Changing a minibinder against lumazine synthase, one residue at a time

A helical leucine lies amid the site studied here on 6,7-dimethyl-8-ribityllumazine synthase, a riboflavin biosynthesis enzyme from Chloroflexus aurantiacus. Isoleucines extend the nonpolar surface beside it, with charged side chains and loops around them. The binder is a 79-residue miniprotein. All structures, and every rise or fall in binding, come from computation and have not been checked by experiment.

Target sequence: MTIYEGTYIGSGLRIAIVVSRWNDLITNRLLEGARDGLLRHGVAADHIDIAWVPGSFELPLVCHRLAESSRYDAIIALGAVIRGATTHHEHVAAAASSGIAQVSLQTGVPCIFGVITTDNIEQAIERAGTKAGNKGFEAATAAIEMATLLQRLNG

Starting binder sequence: HSFSEAEEAYNARYLQQASEMISVLAKGKGSSLTDEDKRDFVQWLLDQLEKFVKKNPDLNPRMQEKVKVLFRKLRKLLQ

Predicted complex (target, then binder):
Amino acid sequence: MTIYEGTYIGSGLRIAIVVSRWNDLITNRLLEGARDGLLRHGVAADHIDIAWVPGSFELPLVCHRLAESSRYDAIIALGAVIRGATTHHEHVAAAASSGIAQVSLQTGVPCIFGVITTDNIEQAIERAGTKAGNKGFEAATAAIEMATLLQRLNG
Amino acid sequence: HSFSEAEEAYNARYLQQASEMISVLAKGKGSSLTDEDKRDFVQWLLDQLEKFVKKNPDLNPRMQEKVKVLFRKLRKLLQ
């Protein structure tokens, strides 16, 4: 029986973070959590690149471009989709989720879905480094685990 | 004068969202956030609002007044 596992040792990994400017009071806090997660697990600061996009709908395109570049071991997608006065928030969240999954499958580079989808702003606050933890930090540890898992599968 | 309607719309929305977050953080009863969580997030919003002002030195007078109101509310919540 062979067991393949990733690790949380980020040394030598190159990571790109793609972050949505929509709801940037939340997404900036997610970004700080992701940076903190990467740095605490040994990813060098100069091995972390950050790209800003207007909204979560644009996350898949930029993630795909970065994944295709062969420069990164993993991509982290960060965003916040909060139910507003319109009903299109469900379409944005679904498009981002589906698109990010497709980036991973089409490129073979793990693209981690760190997008908060919530009914209200209080829930978003809870997921951005308070009661429910920081989704950005969680995305960072998942990125390291997936990058290292894939290295073992390819080796 | 400024002709950037998109930039003004973005700034207006940013300040409106900050205002909504302050309302959530000011809730006493019915809130799921601890006092520590609220204080931490209030400090975060203060830091973000300071950065916003530095990035936008040419805010129109209406937005400048709204920023002053938001700072006042946030500082009161830290007491």
């Amino acid at each position: 029986m062979t067991i393949y596992e990733g690790t949380y040792i980020g040394s030598g990994l190159r990571i790109a973070i793609v972050v949505s400017r929509w709801n940037d009071l939340i997404t900036n806090r997610l970004l700080e959590g992701a940076r903190d997660g990467l740095l605490r697990h040994g990813v060098a600061a100069d091995h972390i690149d950050i790209a800003w996009v207007p909204g979560s709908f644009e996350l898949p395109l930029v993630c795909h471009r970065l994944a295709e570049s062969s420069r990164y071991d993993a991509i982290i997608a960060l965003g916040a989709v909060i139910r507003g006065a319109t009903t299109h928030h469900e379409h944005v969240a679904a498009a981002a989720s589906s698109g990010i999954a497709q980036v991973s499958l089409q490129t073979g580079v793990p693209c981690i879905f760190g997008v908060i989808t919530t009914d209200n702003i209080e829930q978003a606050i809870e997921r951005a480094g308070t009661k429910a933890g920081n989704k950005g930090f969680e995305a960072a540890t998942a990125a390291i685990e997936m990058a290292t898992l894939l290295q073992r599968l390819n080796g | 004068h400024s002709f950037s309607e998109a930039e003004e719309a973005y700034n207006a929305r940013y300040l409106q969202q900050a205002s909504e977050m302050i309302s959530v953080l000011a809730k006493g009863k019915g809130s799921s956030l601890t006092d520590e969580d609220k204080r931490d997030f209030v400090q975060w919003l203060l830091d973000q609002l300071e950065k916003f002002v530095k990035k936008n030195p040419d805010l129109n007078p209406r937005m400048q007044e709204k920023v002053k109101v938001l700072f006042r509310k946030l500082r009161k919540l830290l007491q």

The binder's first helix lays Y10, R13, Y14 and Q17 along target residues R21 to L25, while its M21 and V24 reach target I121 and I125. A connecting loop meets target E122 and E126. From the second helix, F41, W44, L45 and Q48 cover the target's L25, I26 and R29. Each mutant carries one change and is compared with the parent, the best design so far, which at first is the starting binder.

Q17L leaves predicted affinity about the same. The binder's glutamine hydrogen-bonds to target N23. Leucine gives up that bond but touches target N23, L25 and I121, so added nonpolar contact may offset the polar loss. Contacts also shift at binder Y10 and W44. The parent stays.

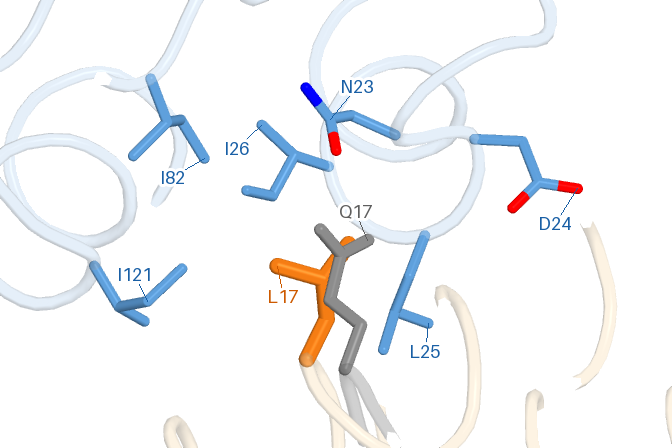
Q17L near target N23, L25 and I121, with the old side chain in gray, the new one in orange and target residues in blue. Each close-up shows one of several predicted models, with close polar atoms joined by dashes; some don't hold up in repeat predictions, and the text doesn't count them.

W44S is predicted to make little difference to binding. The binder's tryptophan spreads over target N28, R29 and E32 and hydrogen-bonds to the backbone of target L25, whereas serine reaches only R29. New contacts from binder D37 and D40 to target T130 may compensate. The change is not kept.

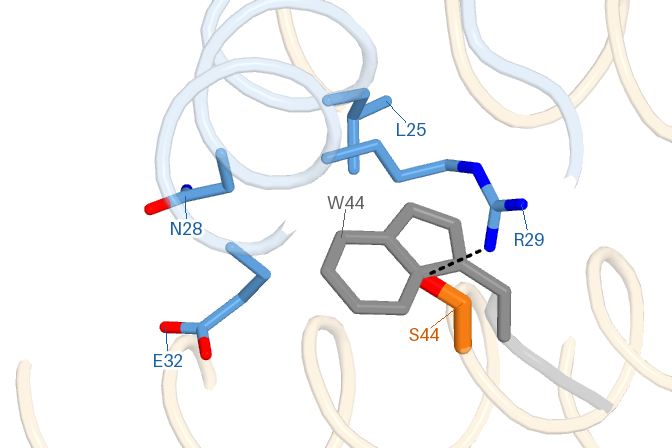
W44S with target L25, N28, R29 and E32.

With F41Y, predicted affinity holds level. The binder's phenylalanine sits against target I26, R29 and I125. Tyrosine adds hydrogen bonds to the backbone of target I125 and A128 but leaves I26, and binder W44 loses its own backbone bond. The gains and losses seem to cancel, and phenylalanine remains.

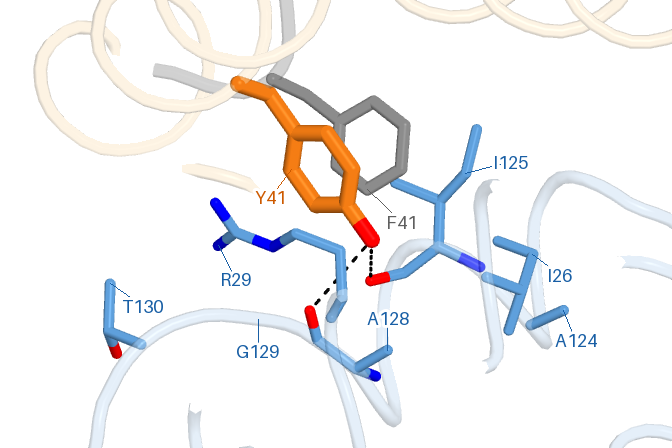
F41Y among target I26, R29, I125 and A128.

Y14W has no appreciable effect on predicted affinity. Tyrosine rests against target D24 and L25, and tryptophan keeps the L25 contact while hydrogen-bonding to D24. Either aromatic ring apparently serves here, so the parent is retained.

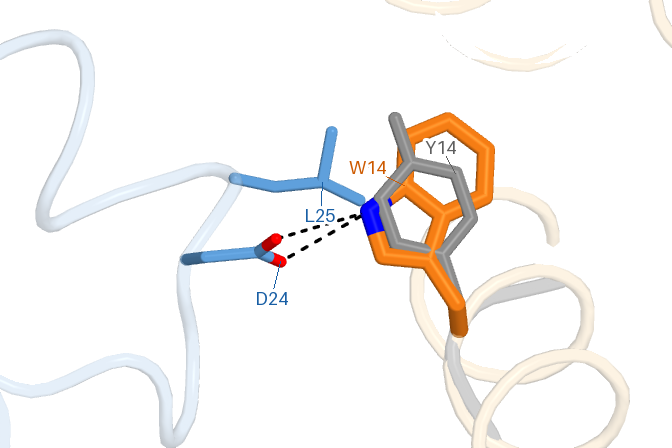
Y14W beside target D24 and L25.

Q17S is also predicted to leave binding essentially unchanged. The short serine loses glutamine's hydrogen bond to target N23 and only grazes target L25. Since leucine did without that bond too, it probably contributes little. Glutamine stays.

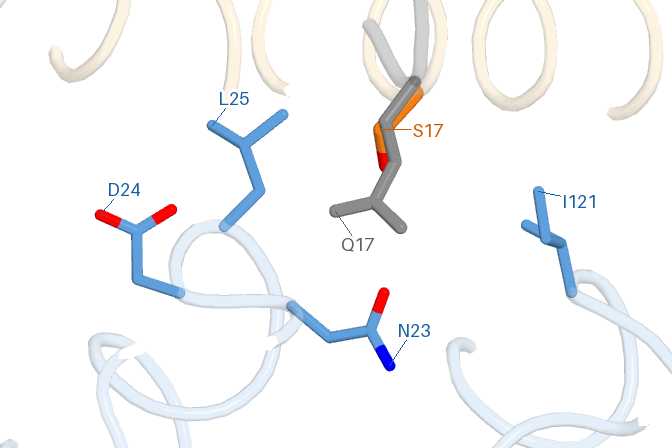
Q17S near target N23 and L25.

L45Q is predicted to diminish binding sharply. The binder's leucine lies against target L25, and glutamine makes no lasting contact with the target. A polar amide is probably a poor substitute in this nonpolar spot, and it may also disturb how the binder's helices fit together. The change is discarded.

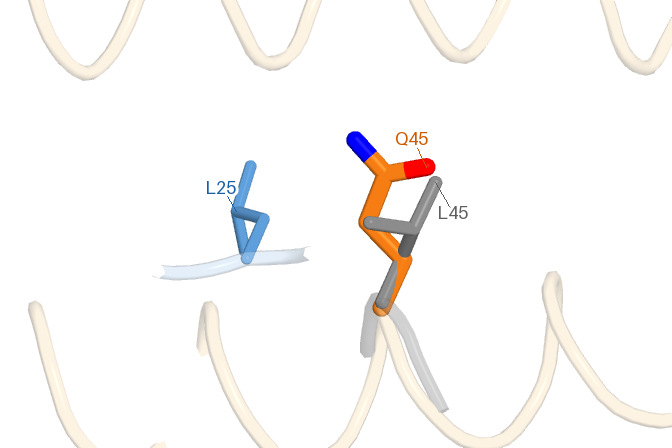
L45Q opposite target L25.

Predicted affinity decreases with F41R. Arginine hydrogen-bonds to the backbone of target I125 and E126, but it gives up the ring's contacts with target I26 and R29, and binder L33 slips off I125. A flexible, positively charged chain likely suits this partly nonpolar surface beside target R29 less well than a ring. The parent is unchanged.

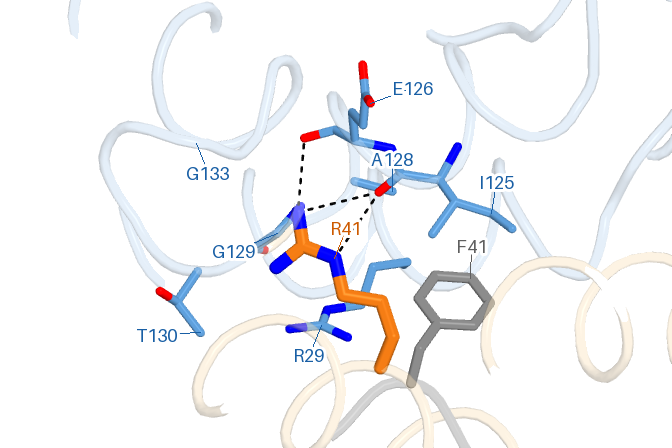
F41R with target R29, I125 and E126.

M21Y leaves predicted affinity roughly where it was. Methionine touches target L25, I26, I121 and I125, and tyrosine keeps all of these except I125. The patch seems to accept another bulky, largely nonpolar side chain without rewarding it, so methionine stays.

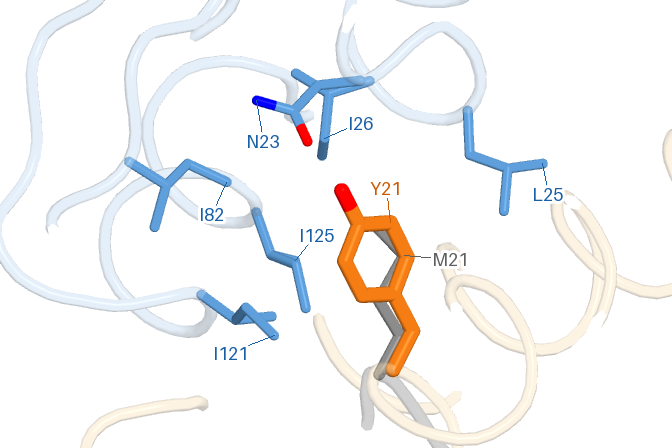
M21Y against target L25, I26, I121 and I125.

For Q48L, predicted affinity decreases steeply. Both glutamine and leucine touch target L25, so the contacts at this position do not explain the drop. Binder L45 does lose its contact with that same target leucine, which hints that the change unsettles the second helix. It is not carried forward.

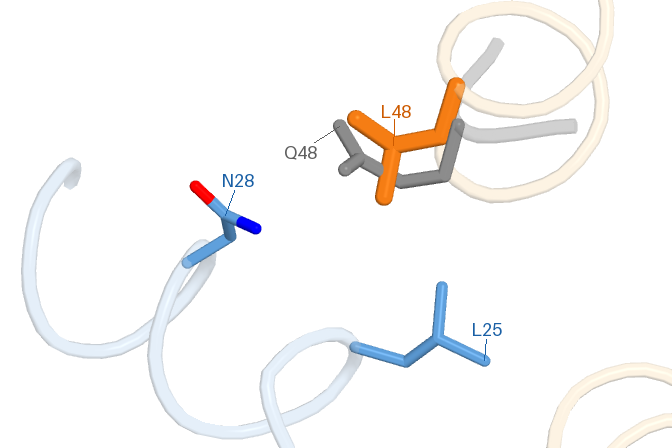
Q48L near target L25 and N28.

F41W is predicted to boost binding. Tryptophan keeps phenylalanine's contacts with target I26, R29 and I125, extends to A128, and forms hydrogen bonds with the backbone of I125 and G129. Tyrosine and arginine also found backbone partners, but both lost I26. The indole ring probably succeeds by adding polar contact while preserving nonpolar coverage. This mutant becomes the parent.

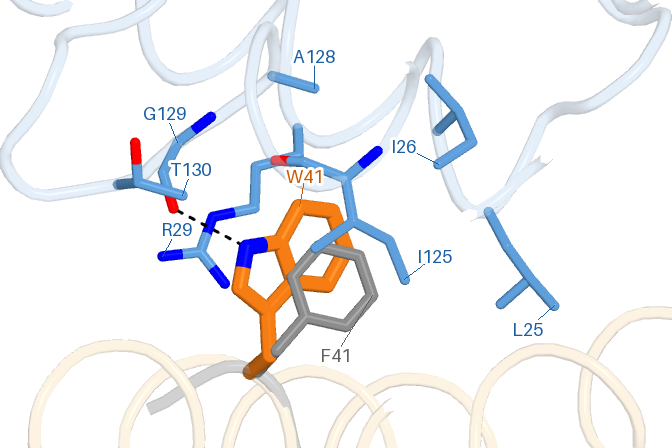
F41W among target I26, R29, I125, A128 and G129.

L45H, made on this new parent, is predicted to diminish binding greatly. Leucine now only brushes target L25, and histidine actually makes fuller contact with it, while binder D37 loses its hold on target T130 and K131. As with glutamine, a more polar residue fares badly, suggesting that leucine helps position the helices beyond what it touches directly. Leucine is retained.

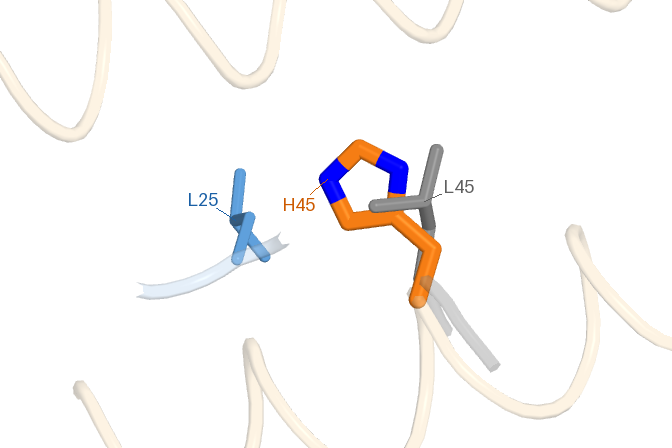
L45H opposite target L25.

W41D brings a large decrease in predicted affinity. No reliable bound arrangement emerges, so there are no new contacts to describe. A short, charged aspartate presumably cannot cover target I26 and I125 as tryptophan does, and would be costly to shield from water there. Tryptophan stays.

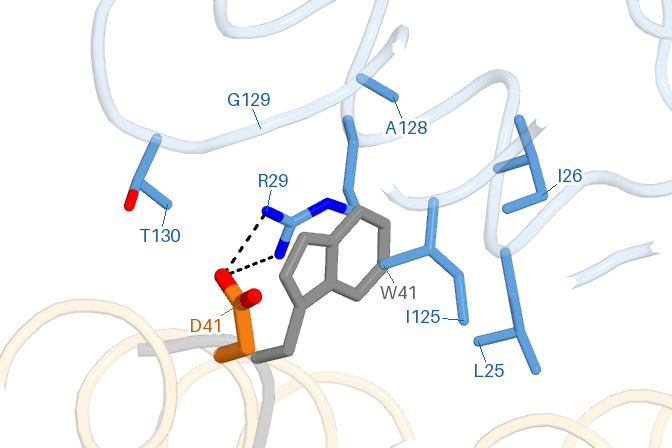
W41D with target I26, R29, I125 and G129.

E36A is predicted to be roughly neutral for binding. The binder's glutamate forms a salt bridge with target K131, and alanine makes no persistent contact. Exposed ion pairs often add little because water competes for both partners, which may be the case here. The parent stands.

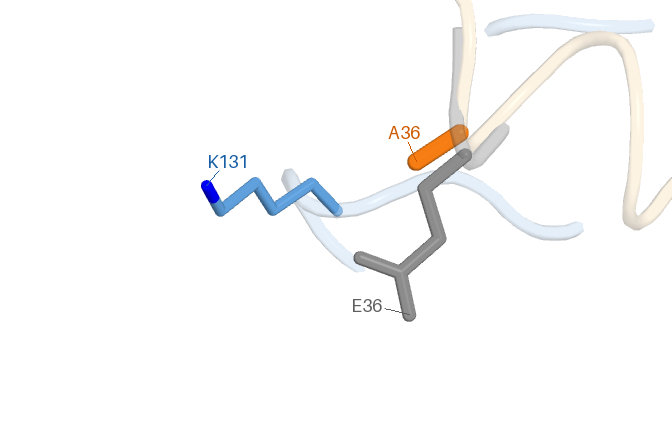
E36A beside target K131.

L25S, a change to the binder's own L25, is predicted to diminish binding. Neither leucine nor serine is in steady contact with the target. Yet binder Q17 leaves target L25, and binder E36 and D37 lose their bonds to target K131. The leucine may support the binder's fold from within, and it is kept.

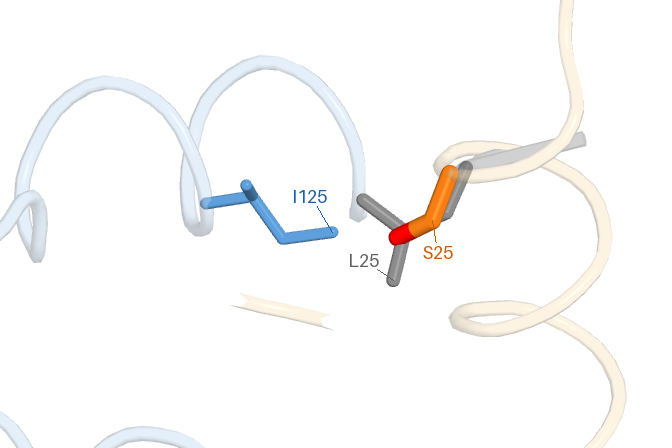
The binder's L25S change near target I125.

Predicted affinity decreases for S31V, in the binder's loop. Serine scarcely reaches target E122, while valine lies against both E122 and E126. Next door, binder S32 trades its side-chain hydrogen bond to E126 for a backbone one, and binder L33 leaves target I125. A branched, nonpolar residue may distort the loop and is an unlikely partner for carboxylates. Serine stays.

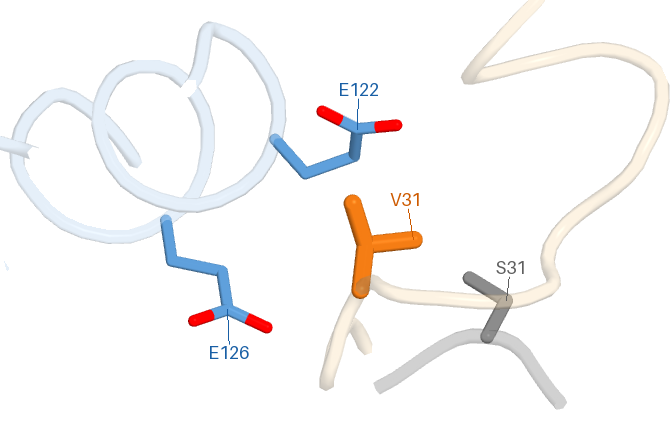
S31V next to target E122 and E126.

W44E is predicted to diminish binding. Glutamate forms a salt bridge with target R29 but surrenders tryptophan's contacts with N28 and E32 and its bond to the L25 backbone. Binder W41 and D37 also lose their bonds to the backbone of target G129 and K131. Serine was tolerated in the earlier parent, so this disturbance of neighbors may matter more than lost bulk alone. The change is dropped.

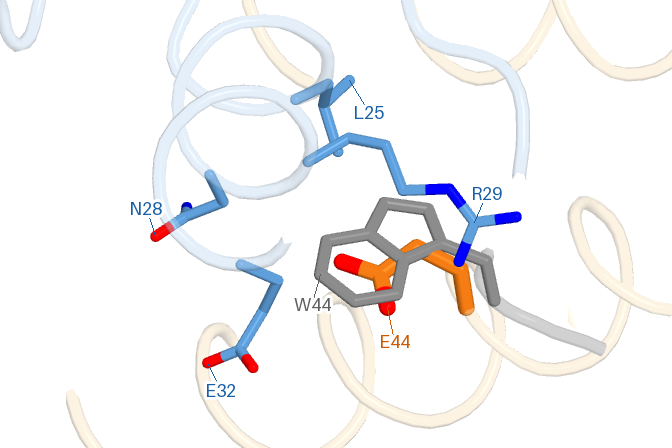
W44E with target L25, N28, R29 and E32.

With Q17E, predicted affinity hardly moves. Glutamate still touches target N23 and L25, though it loses the hydrogen bond to N23 and brings a negative charge close to target D24. Like leucine and serine before it, it suggests a permissive position. The parent keeps glutamine.

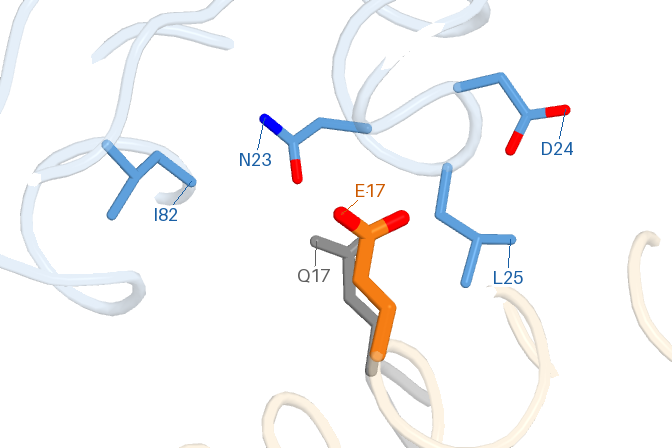
Q17E near target N23, D24 and L25.

Under W44T, predicted affinity decreases. Threonine touches and hydrogen-bonds to target R29 but covers none of tryptophan's other partners. Binder Q48 takes over the bond to the target L25 backbone, yet the bonds from binder W41 and D37 to target G129 and K131 vanish, as they did with glutamate. In this parent, W44 may help seat those neighbors, and it is retained.

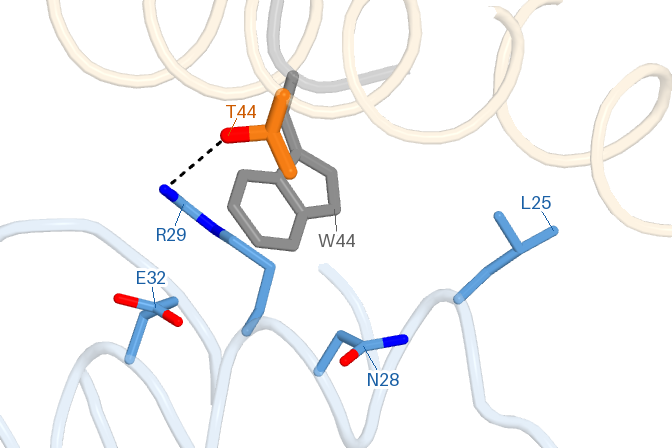
W44T with target L25, N28, R29 and E32.

With R13H, predicted affinity increases. In the parent, arginine touches target W22 but no longer makes the hydrogen bond to N23 seen in the starting binder. Histidine does both. Binder Y10 also gains contact with W22 and Q17 shifts from target L25 to I121, while binder W41 loses its bond to the I125 backbone. The compact ring may fit this target loop better than a long, flexible chain. The change is kept.

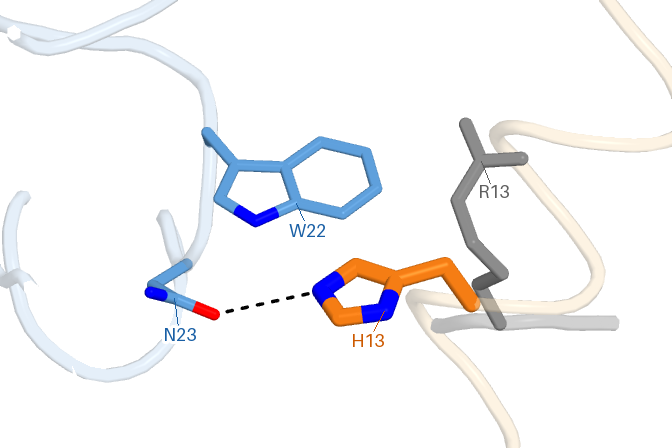
R13H beside target W22 and N23.

The best design overall is F41W/R13H. It has a confidently modelled interface and is predicted to bind far more strongly than the starting binder.

Final binder sequence: HSFSEAEEAYNAHYLQQASEMISVLAKGKGSSLTDEDKRDWVQWLLDQLEKFVKKNPDLNPRMQEKVKVLFRKLRKLLQ

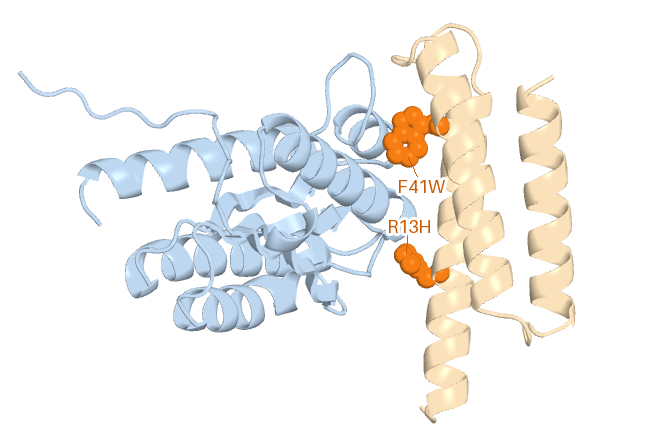
The final complex, with the target in pale blue, the binder in pale orange and the side chains changed by F41W/R13H as orange spheres.

For this target, the predictions favor nonpolar coverage of its L25, I26, I121 and I125, edged with hydrogen bonds to its loops. Binder position 41 does best with tryptophan, which covers the isoleucines I26 and I125 and reaches the G129 backbone. Position 21 takes a bulky side chain, either methionine or tyrosine. Around target L25, the preferred binder residues are leucine at 45, glutamine at 48 and an aromatic ring at 14, with tryptophan at 44 alongside W41. Histidine at binder position 13 suits target W22 and N23, and a serine-bearing loop suits target E122 and E126. Binder positions 17 and 36 tolerate the changes tried.

The predictions argue against charge at binder position 41, polar replacements for the binder's L45 or L25, and nonpolar replacements for its S31 or Q48. They also discourage trading W44 for a single salt bridge or hydrogen bond once W41 is present. An added contact is expected to help only when the surrounding interface stays largely in place.